# Side-chain swaps in a nanobody against a DUF4174 protein

The starting design was a 116-residue nanobody seated against a helix and the following loop of its target, a DUF4174 domain-containing protein from Rhodobacterales. The structures and binding effects described here, however plausible, were computed rather than measured.

Target sequence: MATYLISFRVANDRTYADRYASLVDTIKSEAENSTTWDETTSLIIIKSSKSTQTLATAIYLGSSVASSDTILVVNASNGTYATRGEVKYPSTLANLFDGNTLARSLFG

Starting nanobody: EVQLVESGGGLVQPGRSLTLSCAASGFTFRGNDRGWYRQAPGKQRELVAAIEGDSIDYADSVKGRFTISRDNAKNSIYLQMNSLRPEDTALYYCAAKRVKYGKVYWGQGTQVTVSS

Modelled complex:
Amino acid sequence: MATYLISFRVANDRTYADRYASLVDTIKSEAENSTTWDETTSLIIIKSSKSTQTLATAIYLGSSVASSDTILVVNASNGTYATRGEVKYPSTLANLFDGNTLARSLFG
Amino acid sequence: EVQLVESGGGLVQPGRSLTLSCAASGFTFRGNDRGWYRQAPGKQRELVAAIEGDSIDYADSVKGRFTISRDNAKNSIYLQMNSLRPEDTALYYCAAKRVKYGKVYWGQGTQVTVSS
Repeated sequence: MATYLISFRVANDRTYADRYASLVDTIKSEAENSTTWDETTSLIIIKSSKSTQTLATAIYLGSSVASSDTILVVNASNGTYATRGEVKYPSTLANLFDGNTLARSLFG
Repeated sequence: EVQLVESGGGLVQPGRSLTLSCAASGFTFRGNDRGWYRQAPGKQRELVAAIEGDSIDYADSVKGRFTISRDNAKNSIYLQMNSLRPEDTALYYCAAKRVKYGKVYWGQGTQVTVSS
């Protein structure tokens, strides 16, 4: 069981509202005991027993996020992270985490 | 029109095996993401296994027992389920996702019941 910070940016296009709602609903469905903290924009904190990579997969595949969107999943308990979608500076992100990544590439 | 058709579900005893299949029409699995989900009564739908490009991921509860595979020529994915347990009882759904647009398609599901 770990605490996850899930940060996201949904690209502003024709289907923005639907993809945003789908992403938020998917993150909430992953939350242990349906408990979330979401008082800041585009950040949701949950607990999950999934690994960092598996949680990122579940959120990505279970929601309507597209390749133009960005998801960052941070395991606050062990310092690992995973990303999905567009990441412009993946090396900078990895360096800031001292290389503690299980991230997939932008295109799989 | 996109259709995902699951098959291979049934009633089996604990410890037995089943193979689920999902065939797609109107959707091409090659180049897109796909997976299996399940929903037990009174529970939320949960990820079982996924293929994202060349990466494969499994839920912790099924690792070592279940294997996802693909046959892009037949436009199909499969789930080999070994050492089945009563807690694997669920409606199993095929999921397919268009990477570019994010659209997720779901099959109707195939029932797997593991009981003595």

Numbering runs sequentially along each chain, without an antibody scheme.

The nanobody's framework residues Tyr37 and Leu47 lay against the target helix, covering Thr57, Ala58 and Leu61. In CDR1, Asp33 hydrogen-bonded to target Tyr60. In CDR2, Glu52, Ser55 and Asp57 formed a polar network with target Thr54, Thr57, Arg84 and Arg104. CDR3 held the target's backbone through Lys97 and Val99.

Each candidate made one swap in the working design, meaning the best nanobody so far.

## V99L

Binder Val99, whose backbone hydrogen-bonded to that of target Ser67, became leucine. Incorporating V99L was predicted to reduce affinity sharply. No reliable bound structure emerged. Valine branches next to the backbone and favors extended conformations, which may have helped align that bond.

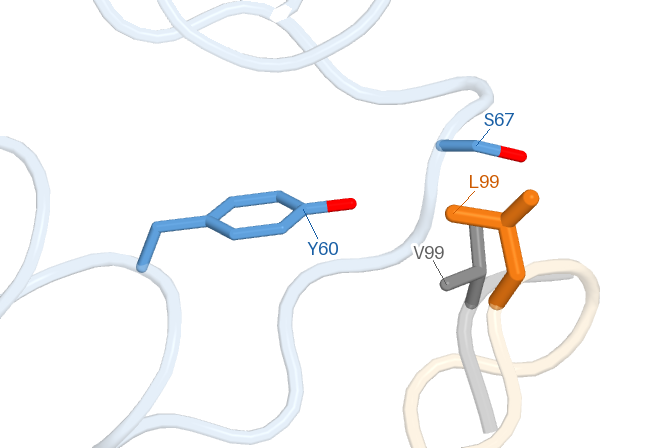
V99L, with the old side chain in gray, the new one in orange, and target Tyr60 and Ser67 in blue. In every panel, a dashed line is a polar contact in that particular model; the text counts only contacts that most of the models share.

## A50F

In CDR2, Ala50 grazed target Thr57 and Leu61 and was changed to phenylalanine. Relative to the working design, A50F seemed to strongly disfavor the modelled complex. The nanobody could not be placed with confidence, perhaps because the ring needed more room than the helix left.

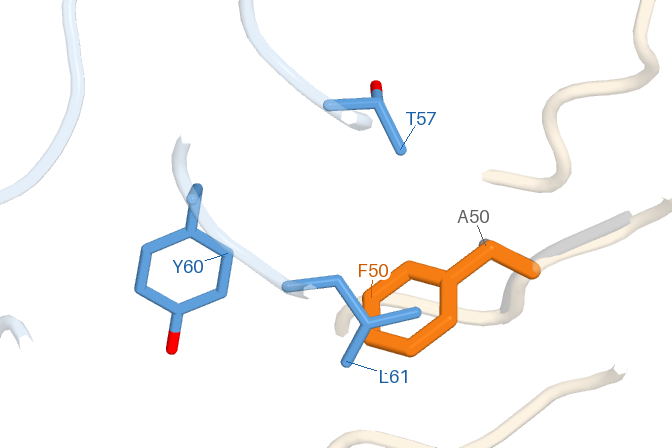
A50F laid onto the earlier design's pose, with target Thr57, Tyr60 and Leu61.

## K97H

Histidine replaced binder Lys97, which hydrogen-bonded to the backbone of target Tyr60, Ser63 and Val65 and leaned on Leu61. As far as predicted binding went, K97H was highly detrimental. The binding geometry became uncertain. Lysine's long arm and ammonium tip can serve several carbonyls at a helix end, a job histidine probably could not do.

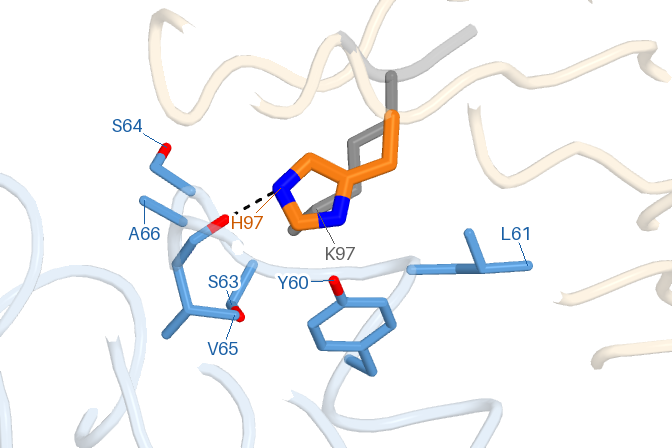
K97H with target Tyr60, Leu61 and Ser63 through Ala66.

## V99W

Binder Val99, the backbone partner of target Ser67, became tryptophan. The computed outcome was a loss of binding. Trp99 kept the backbone bond and rested against Ser67, but binder Glu52 lost its packing with target Arg104. The extra surface apparently did not make up for losing valine.

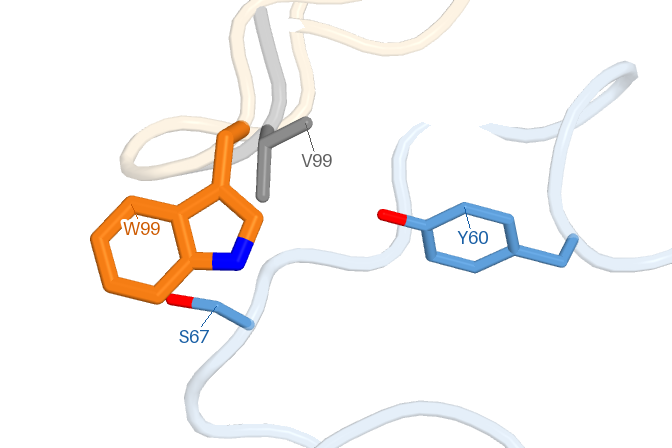
V99W with target Tyr60 and Ser67.

## G102N

Asparagine replaced Gly102 in CDR3, which skimmed the target loop from Ser63 to Ala66. G102N was predicted to make the nanobody a much poorer binder than the working design. No convincing complex resulted, suggesting that this close approach left little space for a side chain.

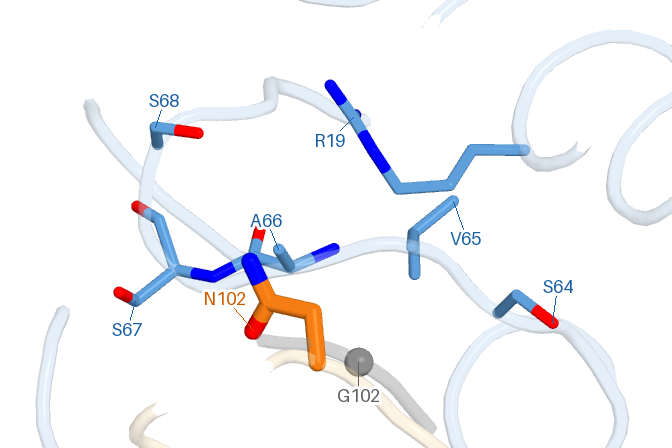
G102N laid onto the earlier design's pose, with target Arg19 and Ser64 through Ser68.

## D33E

Binder Asp33, which touched and hydrogen-bonded to target Tyr60, was lengthened to glutamate. The predicted call was reduced binding. Glu33 contacted target Leu61 instead, while binder Glu52 lost its bond to target Thr57 and its packing with Tyr60 and Arg104. A charged group was probably a poor neighbor for leucine.

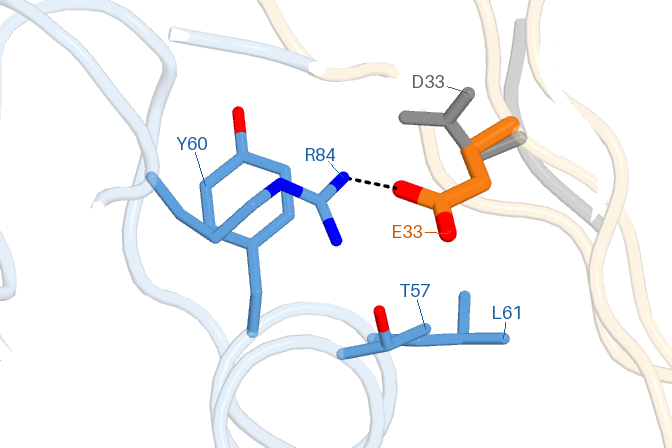
D33E with target Thr57, Tyr60, Leu61 and Arg84.

## K100A

Lys100 in CDR3, in only faint contact with target Ala66 and Ser67, was trimmed to alanine. Incorporating K100A was expected to lower affinity. Ala100 brushed the same residues, so the contacts did not explain the loss.

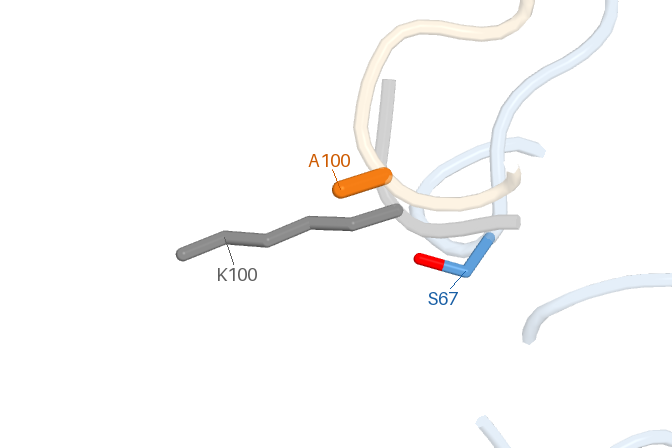
K100A with target Ser67.

## G102H

Binder Gly102, beside target Ser63 to Ala66, became histidine. Compared with the working design, the swap appeared in the prediction to weigh heavily against complex formation. There was no dependable pose, and the ring may have crowded the target loop.

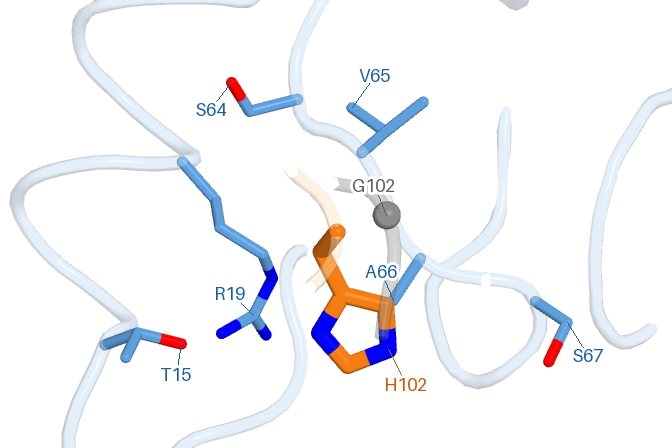
G102H with target Thr15, Arg19 and Ser64 through Ser67.

## D33F

Phenylalanine replaced binder Asp33, the hydrogen-bond partner of target Tyr60. For modelled binding, D33F was severely detrimental. The nanobody's placement was unresolved. A rigid ring could not supply the hydrogen bond and may have fitted badly against the helix.

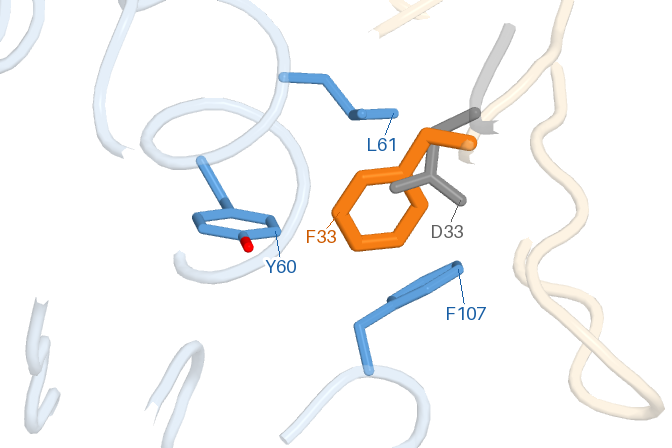
D33F with target Tyr60, Leu61 and Phe107.

## Y58H

Tyr58 in CDR2, which just reached target Thr54, became histidine. The predicted outcome was a gain in binding, and this candidate became the working design. His58 stayed just as peripheral, and binder Glu52 lost its packing and salt bridge with target Arg104. These contacts offered no reason for the gain.

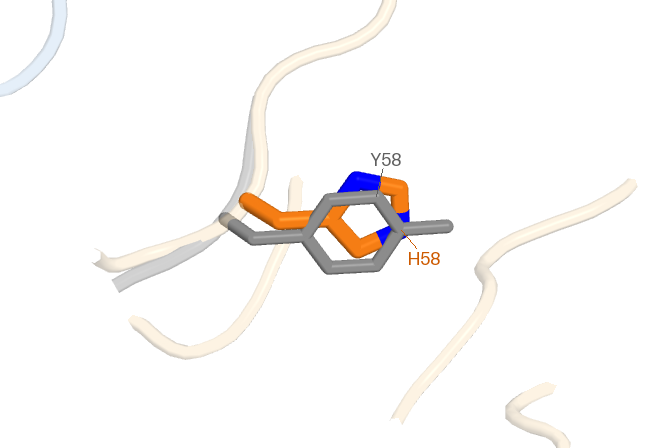
Y58H, with no target residue close enough to draw.

## V99L again

With His58 in place, leucine again replaced binder Val99 opposite the backbone of target Ser67. Relative to the new working design, this made a far poorer predicted binder. Once more the pose was unreliable, consistent with valine's shape mattering in both backgrounds.

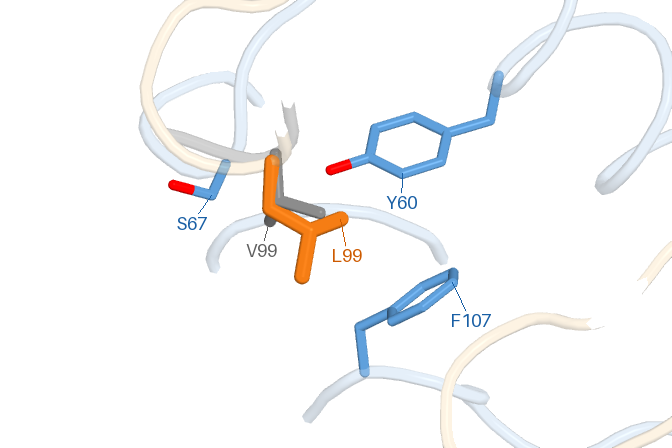
V99L with target Tyr60, Ser67 and Phe107.

## G102V

Valine replaced binder Gly102 where it brushed target Ser63 to Ala66. The computed verdict was greatly reduced binding. No credible bound arrangement was found. Even this compact side chain may have been too large, or may have blocked a backbone turn open to glycine.

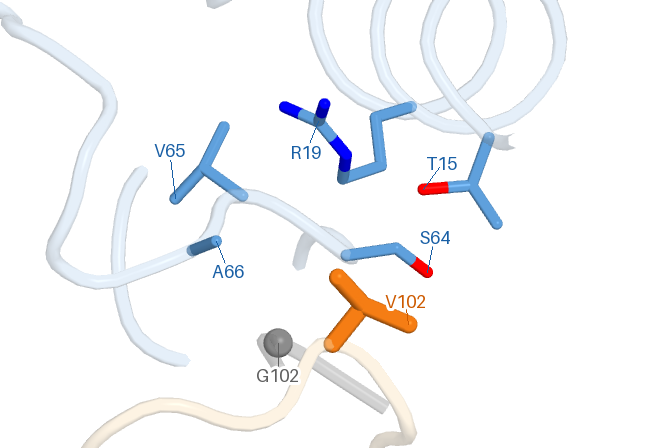
G102V with target Thr15, Arg19 and Ser64 through Ala66.

## G102Q

Binder Gly102, lightly touching that same target loop, became glutamine. Incorporating G102Q was predicted to cut affinity steeply. The complex was again poorly defined, so a flexible polar side chain seemed no remedy for losing glycine.

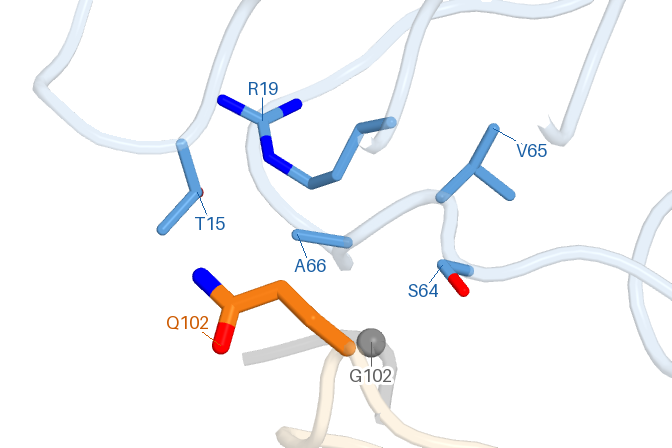
G102Q with target Thr15, Arg19 and Ser64 through Ala66.

## D33W

Binder Asp33, bonded to target Tyr60, became tryptophan. Against the working design, D33W seemed to strongly disfavor the computed complex. Trp33 pressed against target Thr57, Tyr60 and Leu61. However, binder Tyr37 lost its hydrogen bond to the backbone of target Gly62, and binder Glu52 let go of target Thr57 and Tyr60. The bulky ring likely made its contacts at its neighbors' expense.

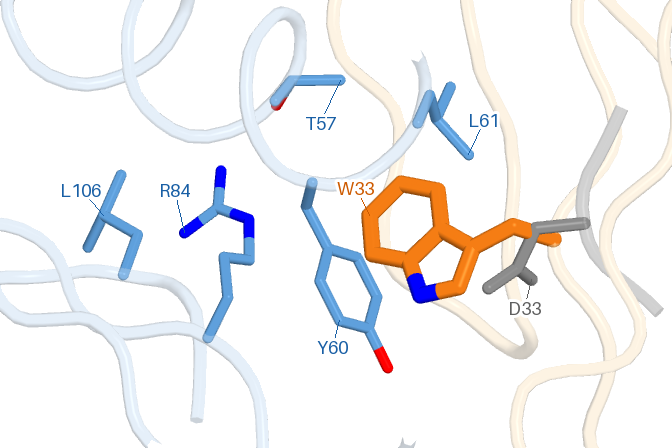
D33W with target Thr57, Tyr60, Leu61, Arg84 and Leu106.

## V99G

Binder Val99, paired with target Ser67 through the backbone, was reduced to glycine. In terms of predicted binding, V99G was very harmful. No trustworthy pose remained. Glycine can form the same bond, but probably left CDR3 too loose to hold it.

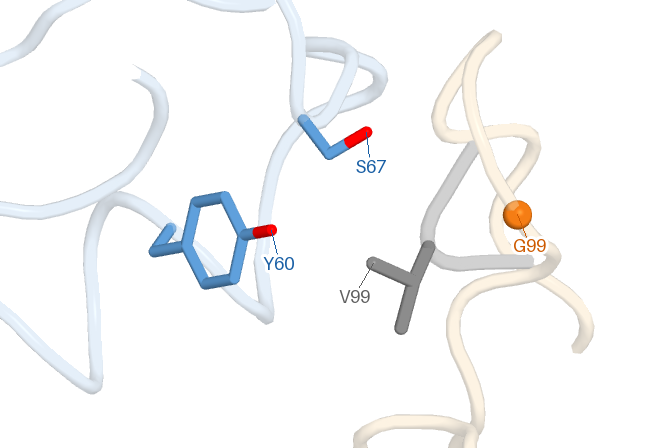
V99G with target Tyr60 and Ser67.

## D33M

Methionine replaced binder Asp33 at its polar contact with target Tyr60. The modelled outcome was a gain in binding, and D33M joined Y58H in the working design.

Met33 nestled against both Tyr60 and Leu61 of the target, and binder Val99 added a hydrogen bond to target Ser67. Binder Glu52 lost its links to target Thr57, Tyr60 and Arg84. A flexible, nonpolar chain plausibly covered this hydrophobic patch without glutamate's charge or an aromatic ring's rigid bulk.

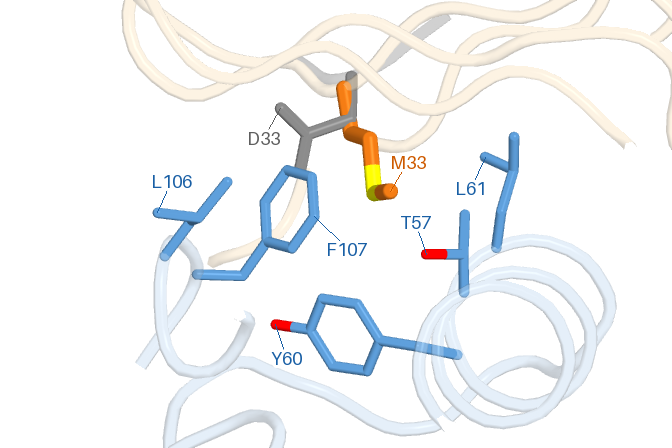
D33M with target Thr57, Tyr60, Leu61, Leu106 and Phe107.

## R34G

Arg34 in CDR1, in marginal contact with target Leu61, became glycine. R34G made the nanobody a better predicted binder than the working design, and it was kept. Gly34 still only grazed Leu61, and binder Val99 lost some packing against target Ser67. Removing bulk or charge may have helped CDR1 settle, though the contacts did not show why.

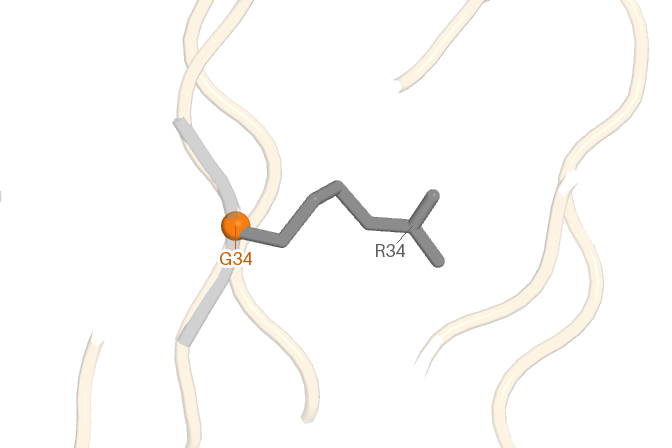
R34G, with no target residue close enough to draw.

## The design with D33M, R34G and Y58H

The best candidate overall combined D33M, R34G and Y58H. It ranked far above the start in predicted binding, with a confidently modelled interface.

Final nanobody: EVQLVESGGGLVQPGRSLTLSCAASGFTFRGNMGGWYRQAPGKQRELVAAIEGDSIDHADSVKGRFTISRDNAKNSIYLQMNSLRPEDTALYYCAAKRVKYGKVYWGQGTQVTVSS

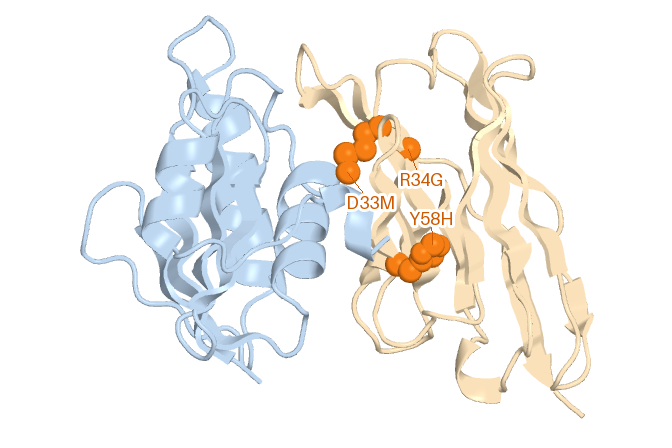
The final complex, with the target in pale blue, the binder in pale orange and side chains that differ from the start as orange spheres.

## What this target wants from a binder

The predictions favor nonpolar cover for the target helix. Binder Met33 lay on target Tyr60 and Leu61, binder Tyr37 on Leu61, and binder Leu47 on Thr57 and Ala58. Position 33 did best with a flexible hydrophobic chain, while glutamate and especially phenylalanine or tryptophan fell below aspartate.

They also favor hydrogen bonds around that patch: binder Lys97 to the backbone at the helix end, Val99 to target Ser67, and Asp57 to target Thr54 and Thr57. In the final model, binder Glu52 again formed a salt bridge with target Arg104, though its contacts came and went even as designs improved. At the binder's margins, Gly34 and His58 were preferred for unclear reasons.

The binder changes to avoid, on these predictions, are a large ring at position 50, histidine at 97, alanine at 100, and replacing Val99 or Gly102. Ala50 and Gly102 hardly touched the target, yet their small size may be what let the rest of the interface close.